The target was the type IV pilus assembly protein PilZ from Gallaecimonas, possibly a single domain of it: MIEIDELRRLRRLEIDTPVTLVIEEDQLQGHCSDLSGKGMALILGRAVDPGTRVMVKLEGGMENLPPFVAEAMVVRCDPADKGFVVGVSFEI

The starting design was a helical minibinder of 93 residues: QKQQEEPSFNIRAIVEILSEVDDVLEEGDIDTEKLEEILEKIEVIIEELEEALKKEKHHDPASPNLEQFLPLLKEIYQDLKEKIKRRERREKN

Predicted starting complex, target first:
């Protein structure tokens, strides 16, 4: 069997990058604190209810790099020191 | 043939490899060939990211968020490469 510790680190990358969360008519600015193949952890200034469908936009940082854009669903929202930690899943 | 015009690196490639890792772990049966496939994909992503960062350094050094991925991916790449080599030696014996 393969040791899975290396694969688990690949599953979630701890980062800190600006993100935009689009909810129907609103846009929220925040930061992505980790990224995985199945979703993201976001830090937002407002709560977003679990079950809410959203679109996340992760900027590339340069004009010639395309942004990452994906549909997602909020799966958790917890209060934190800097607002709210919001988990989203790309698996809708 | 299929990759003529677009930049070779983007964050979606990272998301896709992370998703593939999740799929492999959910199968519960991981073999050396699958790990080698993942290792090759990580290597390509690292190379593409390094190239993108060289261009970014010349144009906009204020975009450090892509830089965050490089040490993480390199560390995981080296660890997996070493474990695959150890596994191949044991399989020959």
């Amino acid at each position: 069997m393969i040791e899975i510790d290396e694969l688990r680190r690949l599953r979630r990358l701890e980062i800190d990058t600006p993100v935009t969360l689009v909810i129907e008519e609103d846009q929220l600015q925040g930061h992505c604190s980790d990224l995985s193949g199945k979703g993201m952890a976001l830090i937002l200034g407002r709560a977003v209810d679990p079950g809410t469908r959203v679109m996340v936009k992760l900027e590339g940082g340069m004009e010639n790099l395309p942004p990452f854009v994906a549909e997602a669903m909020v799966v958790r929202c917890d209060p934190a020191d800097k607002g709210f930690v919001v988990g989203v899943s790309f698996e809708i | 043939q299929k990759q003529q015009e677009e930049p070779s690196f983007n964050i979606r490639a990272i998301v896709e490899i992370l998703s593939e890792v999740d799929d492999v772990l959910e199968e519960g049966d991981i073999d050396t060939e699958k790990l080698e496939e993942i290792l090759e994909k990580i290597e390509v992503i690292i190379e593409e990211l390094e190239e993108a960062l060289k261009k970014e350094k010349h144009h906009d050094p204020a975009s450090p968020n892509l830089e965050q991925f490089l040490p993480l991916l390199k560390e995981i790449y080296q660890d997996l490469k070493e474990k695959i080599k150890r596994r191949e030696r044991r399989e020959k014996n």

The site ran from the target's N-terminal helix, which presented I4, L7, L10 and R11, across loops bearing L13, I15, G37 and K38, to the strand residues L35, L58 and F68, with the G60 to M62 loop at one edge. The binder lay against it mainly through its first and third helices, with a smaller contribution from the second. All structures and outcomes here came from computational prediction, and none was tested experimentally.

The first mutant, L25A, left predicted binding unchanged. In binder helix 1, the leucine had packed against target I4, L7, R8 and R11, whereas alanine reached only L7. Small gains elsewhere, including binder A52 against target M62 and binder D79 against target L10, may have offset the loss. The starting design remained the current lead.

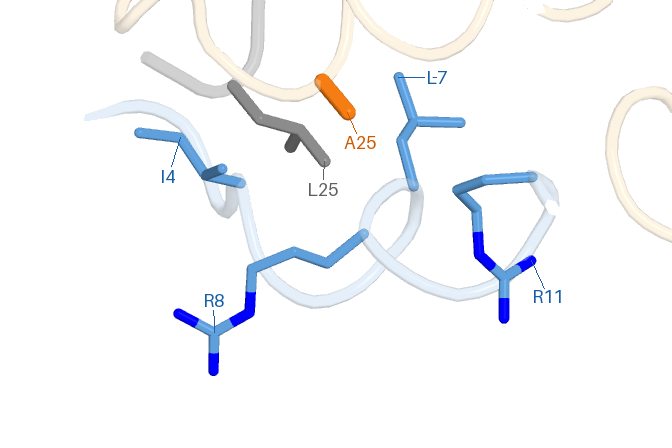
L25A beside target I4, L7, R8 and R11, with the old side chain in gray, the new one in orange and target residues in blue. Dashes in these pictures mark polar contacts in a single prediction; the description keeps to bonds found in a majority of the models.

I42L, in helix 2, was predicted to be neutral. Isoleucine and leucine each only grazed target L10, so moving the branch point of the side chain did little to bring it into the interface.

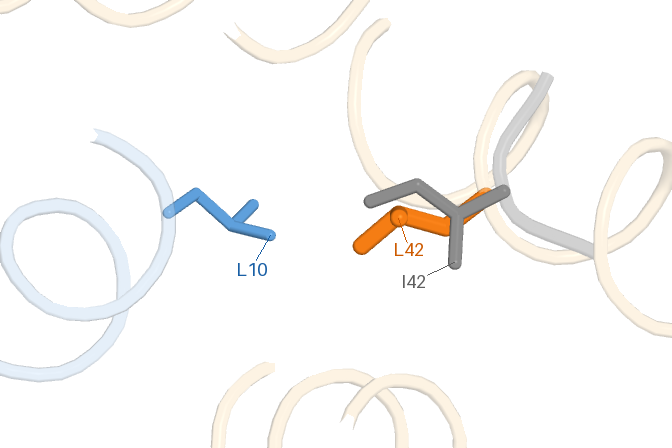
I42L beside target L10.

With D60L, predicted binding was also unchanged. This binder loop position made no persistent contact with the target as either aspartate or leucine, so the added hydrophobic surface had no steady partner.

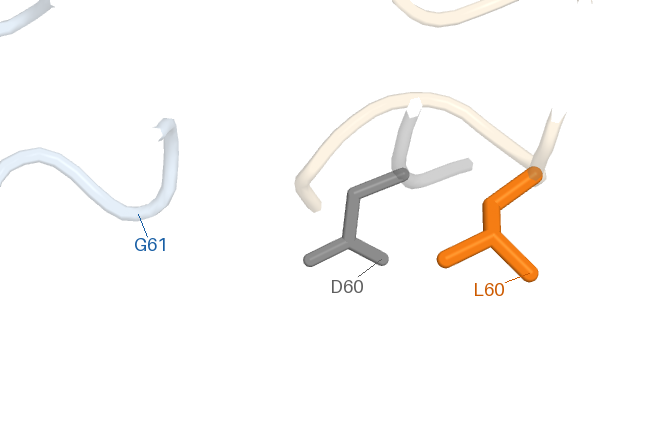
D60L with target G61.

N65Q came out level with the current lead in the prediction. The asparagine in helix 3 had brushed target D16 and T17, and the longer glutamine settled against T17 and P18. Meanwhile binder S63 lost its packing on target G61, and binder L72 its packing on target L13, so the extra reach may simply have redistributed the contacts.

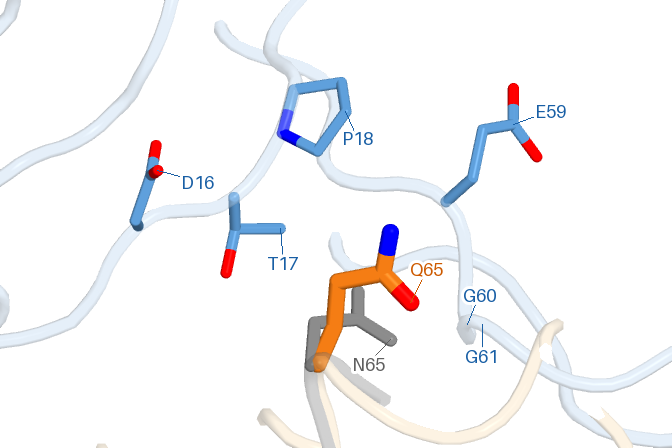
N65Q with target D16, T17, P18 and the E59 to G61 segment.

K55G was predicted to be neutral. The lysine in helix 2 had only skimmed target M62, and glycine made no lasting contact. Glycine usually destabilizes a helix, but no such cost was apparent in this prediction.

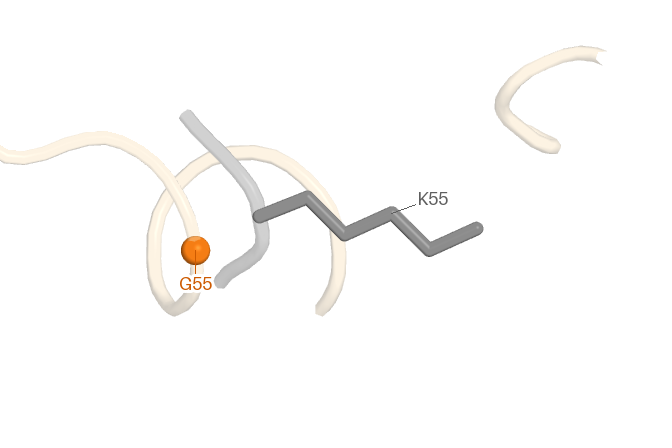
K55G, with no target residue near enough to be drawn.

At the neighbouring position, E56Q left predicted binding where it was. Glutamine packed against target M62 as glutamate had, which suggested that this contact did not need the negative charge.

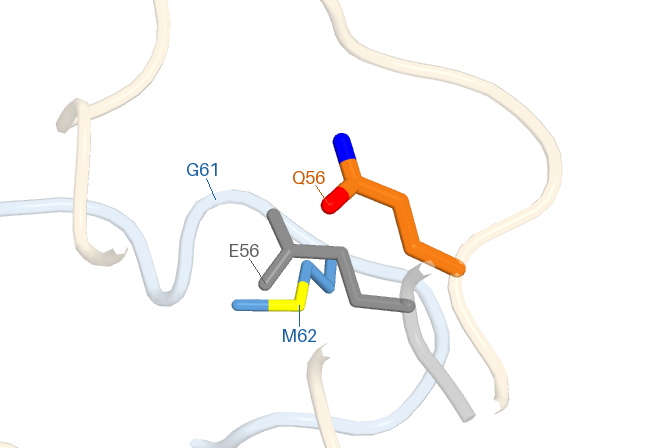
E56Q beside target G61 and M62.

L80H came out neither ahead nor behind in the prediction. The leucine in helix 3 had rested on target E6, while the histidine ring lay against L7 and L10. A more polar side chain was thus tolerated beside these leucines, though its new partners brought no net benefit.

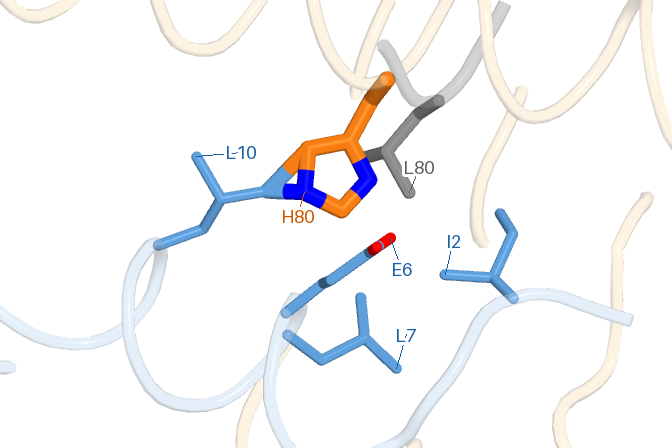
L80H with target I2, E6, L7 and L10.

D22N was predicted to be deleterious. The aspartate in helix 1 had formed a salt bridge with target R11 and packed against both R11 and K38. Asparagine still touched R11, but the salt bridge and the K38 contact were gone, and binder L35 also lost target L7. Since the two side chains are almost the same size, the likeliest cause was the loss of negative charge beside two basic residues.

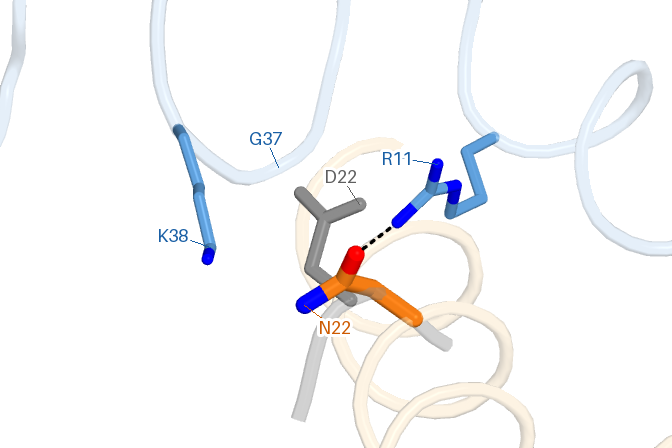
D22N with target R11, G37 and K38.

For E56D, predicted binding was unchanged. The shorter aspartate still reached target M62. Taken with E56Q, this suggested that neither the charge nor the exact length mattered much at this helix 2 position.

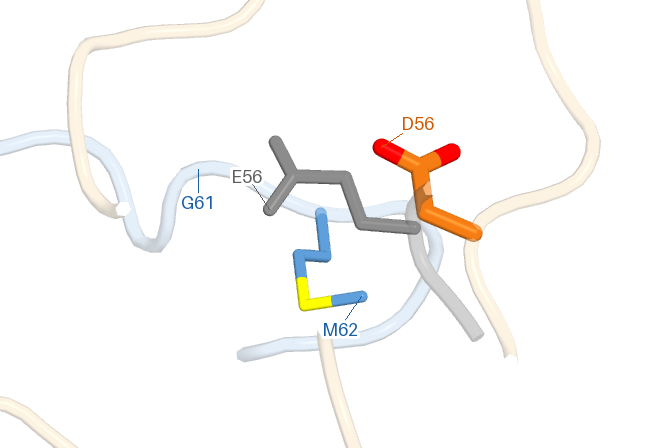
E56D beside target G61 and M62.

V15S came out behind in the prediction. The valine in helix 1 had sat against target L35, G37, F68 and F90, a largely hydrophobic pocket. Serine made only glancing contact with S36, G37 and F68, and binder F69 lost its hold on target L35 as well. A small polar side chain probably left the pocket underfilled and offered little to its aromatic rings.

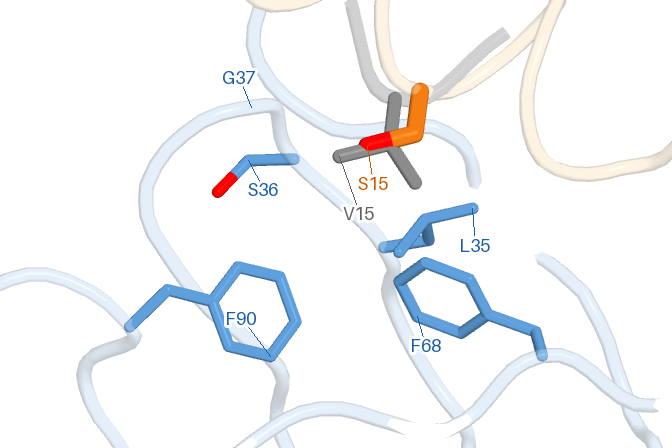
V15S among target L35, S36, G37, F68 and F90.

One helical turn along, S19Q was predicted to be neutral. Glutamine kept the serine's packing against target G37 and added a hydrogen bond to its backbone. Such a bond can be worth little when both partners could otherwise bond to water, which may be why it did not help.

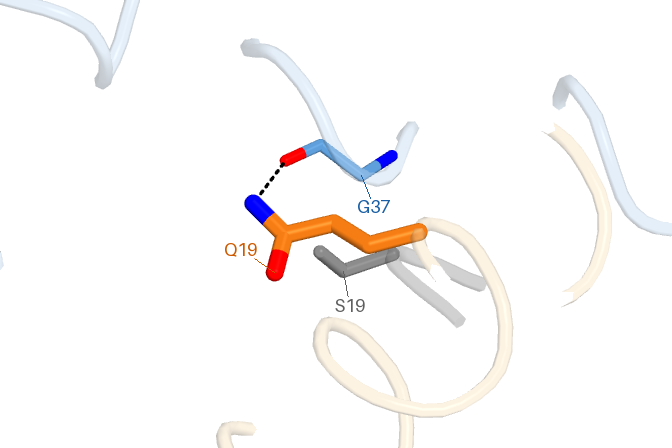
S19Q beside target G37.

F69R reduced predicted binding. From helix 3, the phenylalanine had covered target L13, I15 and L35, whereas arginine kept only I15. The adjacent binder Q68 also lost its packing on target I15 and its hydrogen bond to the backbone of target D16. A flexible, charged side chain was presumably a poor substitute for an aromatic ring on this aliphatic patch.

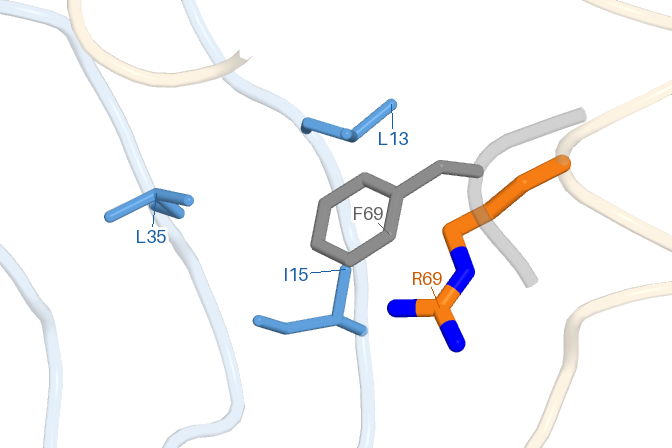
F69R with target L13, I15 and L35.

D60P made no difference to predicted binding. Like aspartate and leucine before it, proline formed no stable contact with the target from this binder loop, and restricting the backbone there brought no evident advantage.

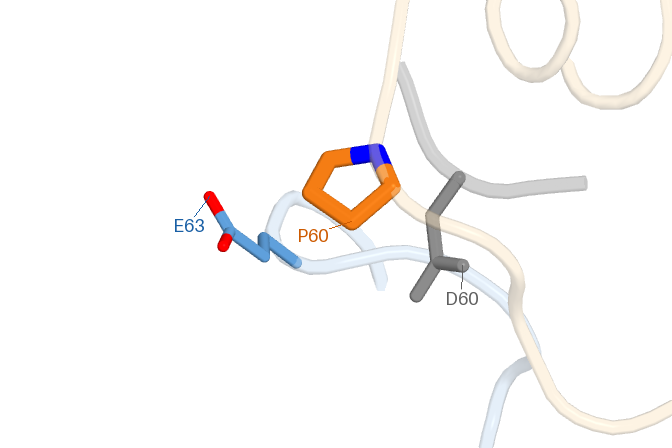
D60P with target E63, the old binder being superimposed on the new pose.

I30L finished even with the current lead in the prediction. In the loop after binder helix 1, isoleucine had lightly touched target I2, I4 and L7, and leucine packed more definitely against I4. Trading one aliphatic side chain for another evidently changed too little to count, and the starting design was still the current lead.

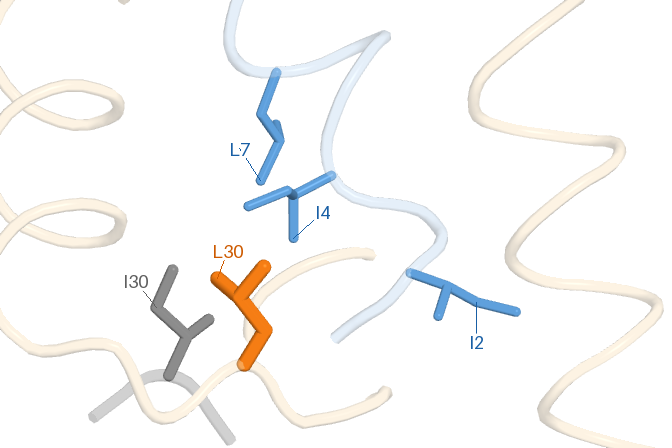
I30L with target I2, I4 and L7.

K83I was predicted to be beneficial, and this mutant became the current lead. The lysine in helix 3 had packed against target E3 and E6 and formed a salt bridge with E6. Isoleucine gave up that bridge, kept the packing on both glutamates and also reached target L7. Nonpolar contact with the target helix was probably worth more here than an ion pair. Contacts shifted elsewhere too, with binder L35 losing target L7, for example. The gains away from position 83 were the same ones seen with the neutral L25A, so they seemed a less likely explanation.

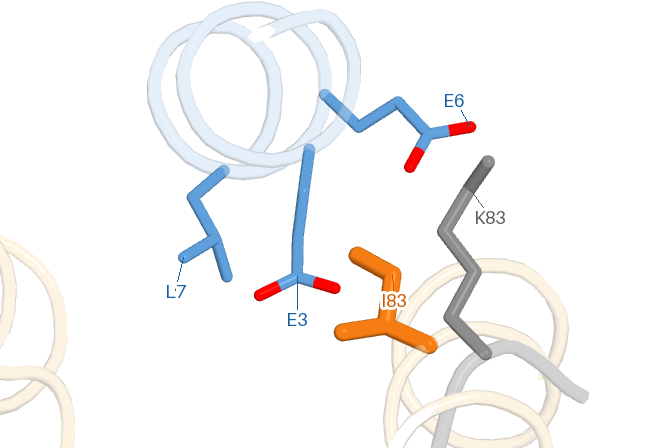
K83I against target E3, E6 and L7.

V15I, made on the K83I background, came out behind in the prediction. Isoleucine touched the same target residues as valine, namely L35, G37, F68 and F90, so the contacts alone did not account for the result. Together with V15S, it suggested a closely fitted pocket that serine underfilled and an extra carbon crowded.

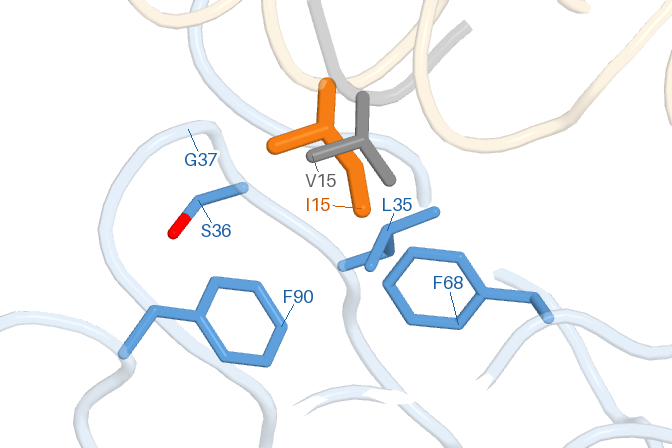
V15I among target L35, S36, G37, F68 and F90.

With V21I, predicted binding was improved, and the change joined K83I in the current lead. In the K83I design, this helix 1 valine had packed against target L10 and R11, and isoleucine extended the contact to L7. Binder L25 and I30 also gained packing on target I4, although a salt bridge from binder R87 to target E3 was among the contacts lost. Unlike position 15, this spot apparently had room for the added carbon, which may have seated the binder more closely on the target helix.

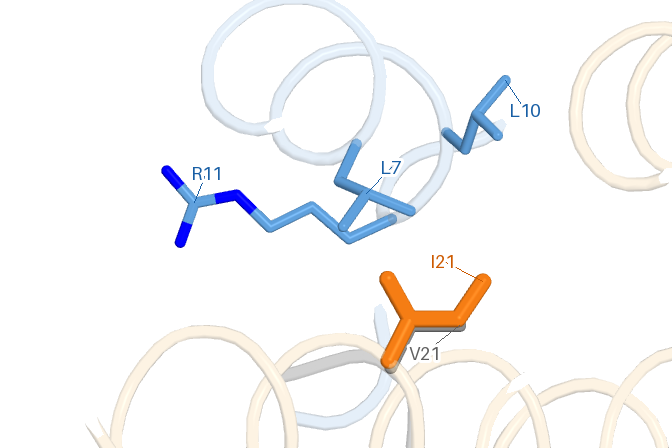
V21I against target L7, L10 and R11.

E40R was predicted to be neutral and was not carried forward. Neither glutamate nor arginine at this helix 2 position made sustained contact with the target. The salt bridge from binder R87 to target E3 returned and binder I30 lost target I4, with no net effect.

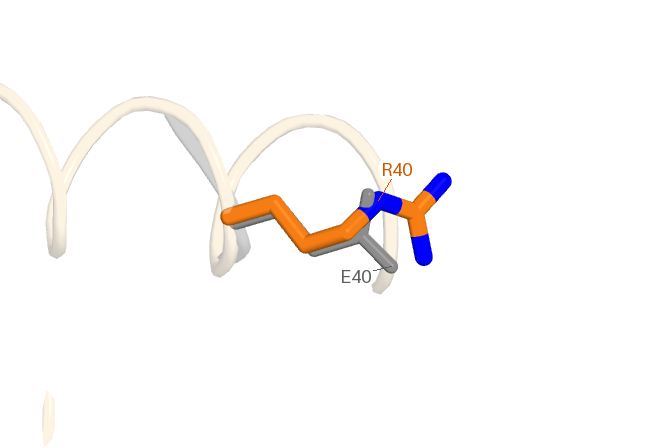
E40R, with no target residue close enough to be shown.

The best design overall carried K83I and V21I. It came out far ahead of the start in the prediction, with a confidently modelled interface, and its sequence was: QKQQEEPSFNIRAIVEILSEIDDVLEEGDIDTEKLEEILEKIEVIIEELEEALKKEKHHDPASPNLEQFLPLLKEIYQDLKEIIKRRERREKN

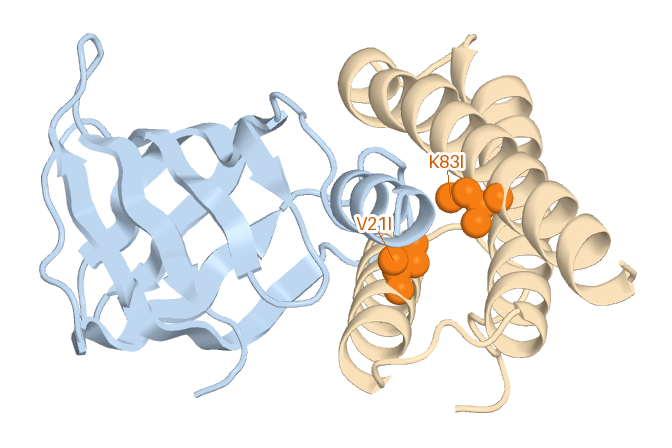
The whole final complex, with the target in pale blue, the binder in pale orange and the side chains that differ from the start as orange spheres.

For this target, the predictions favored nonpolar side chains of well-matched size in three places. Binder I21 and I83 both reached L7 on the target's N-terminal helix. Binder V15 fitted the pocket formed by target L35, G37, F68 and F90, and binder F69 laid an aromatic ring on target L13 and I15. They also favored a negative charge at binder position 22, beside target R11 and K38. The final model was further supported by binder I11 against target L58 and F68, by hydrogen bonds from binder R12 and Q68 to the backbone of target V69 and D16, and by salt bridges from binder E26, R86 and R90 to target K38, E6 and E3, respectively, though none of these binder residues was varied.

The changes to avoid, by these predictions, were a small polar or a bulkier residue at binder position 15, a charged replacement for the ring at 69, and loss of the acid at 22. Little was gained by altering positions at or beyond the rim, such as 40, 55, 56 and 60, or by adding a hydrogen bond from 19. What the models rewarded was closer hydrophobic packing around target L7, even at the cost of a salt bridge.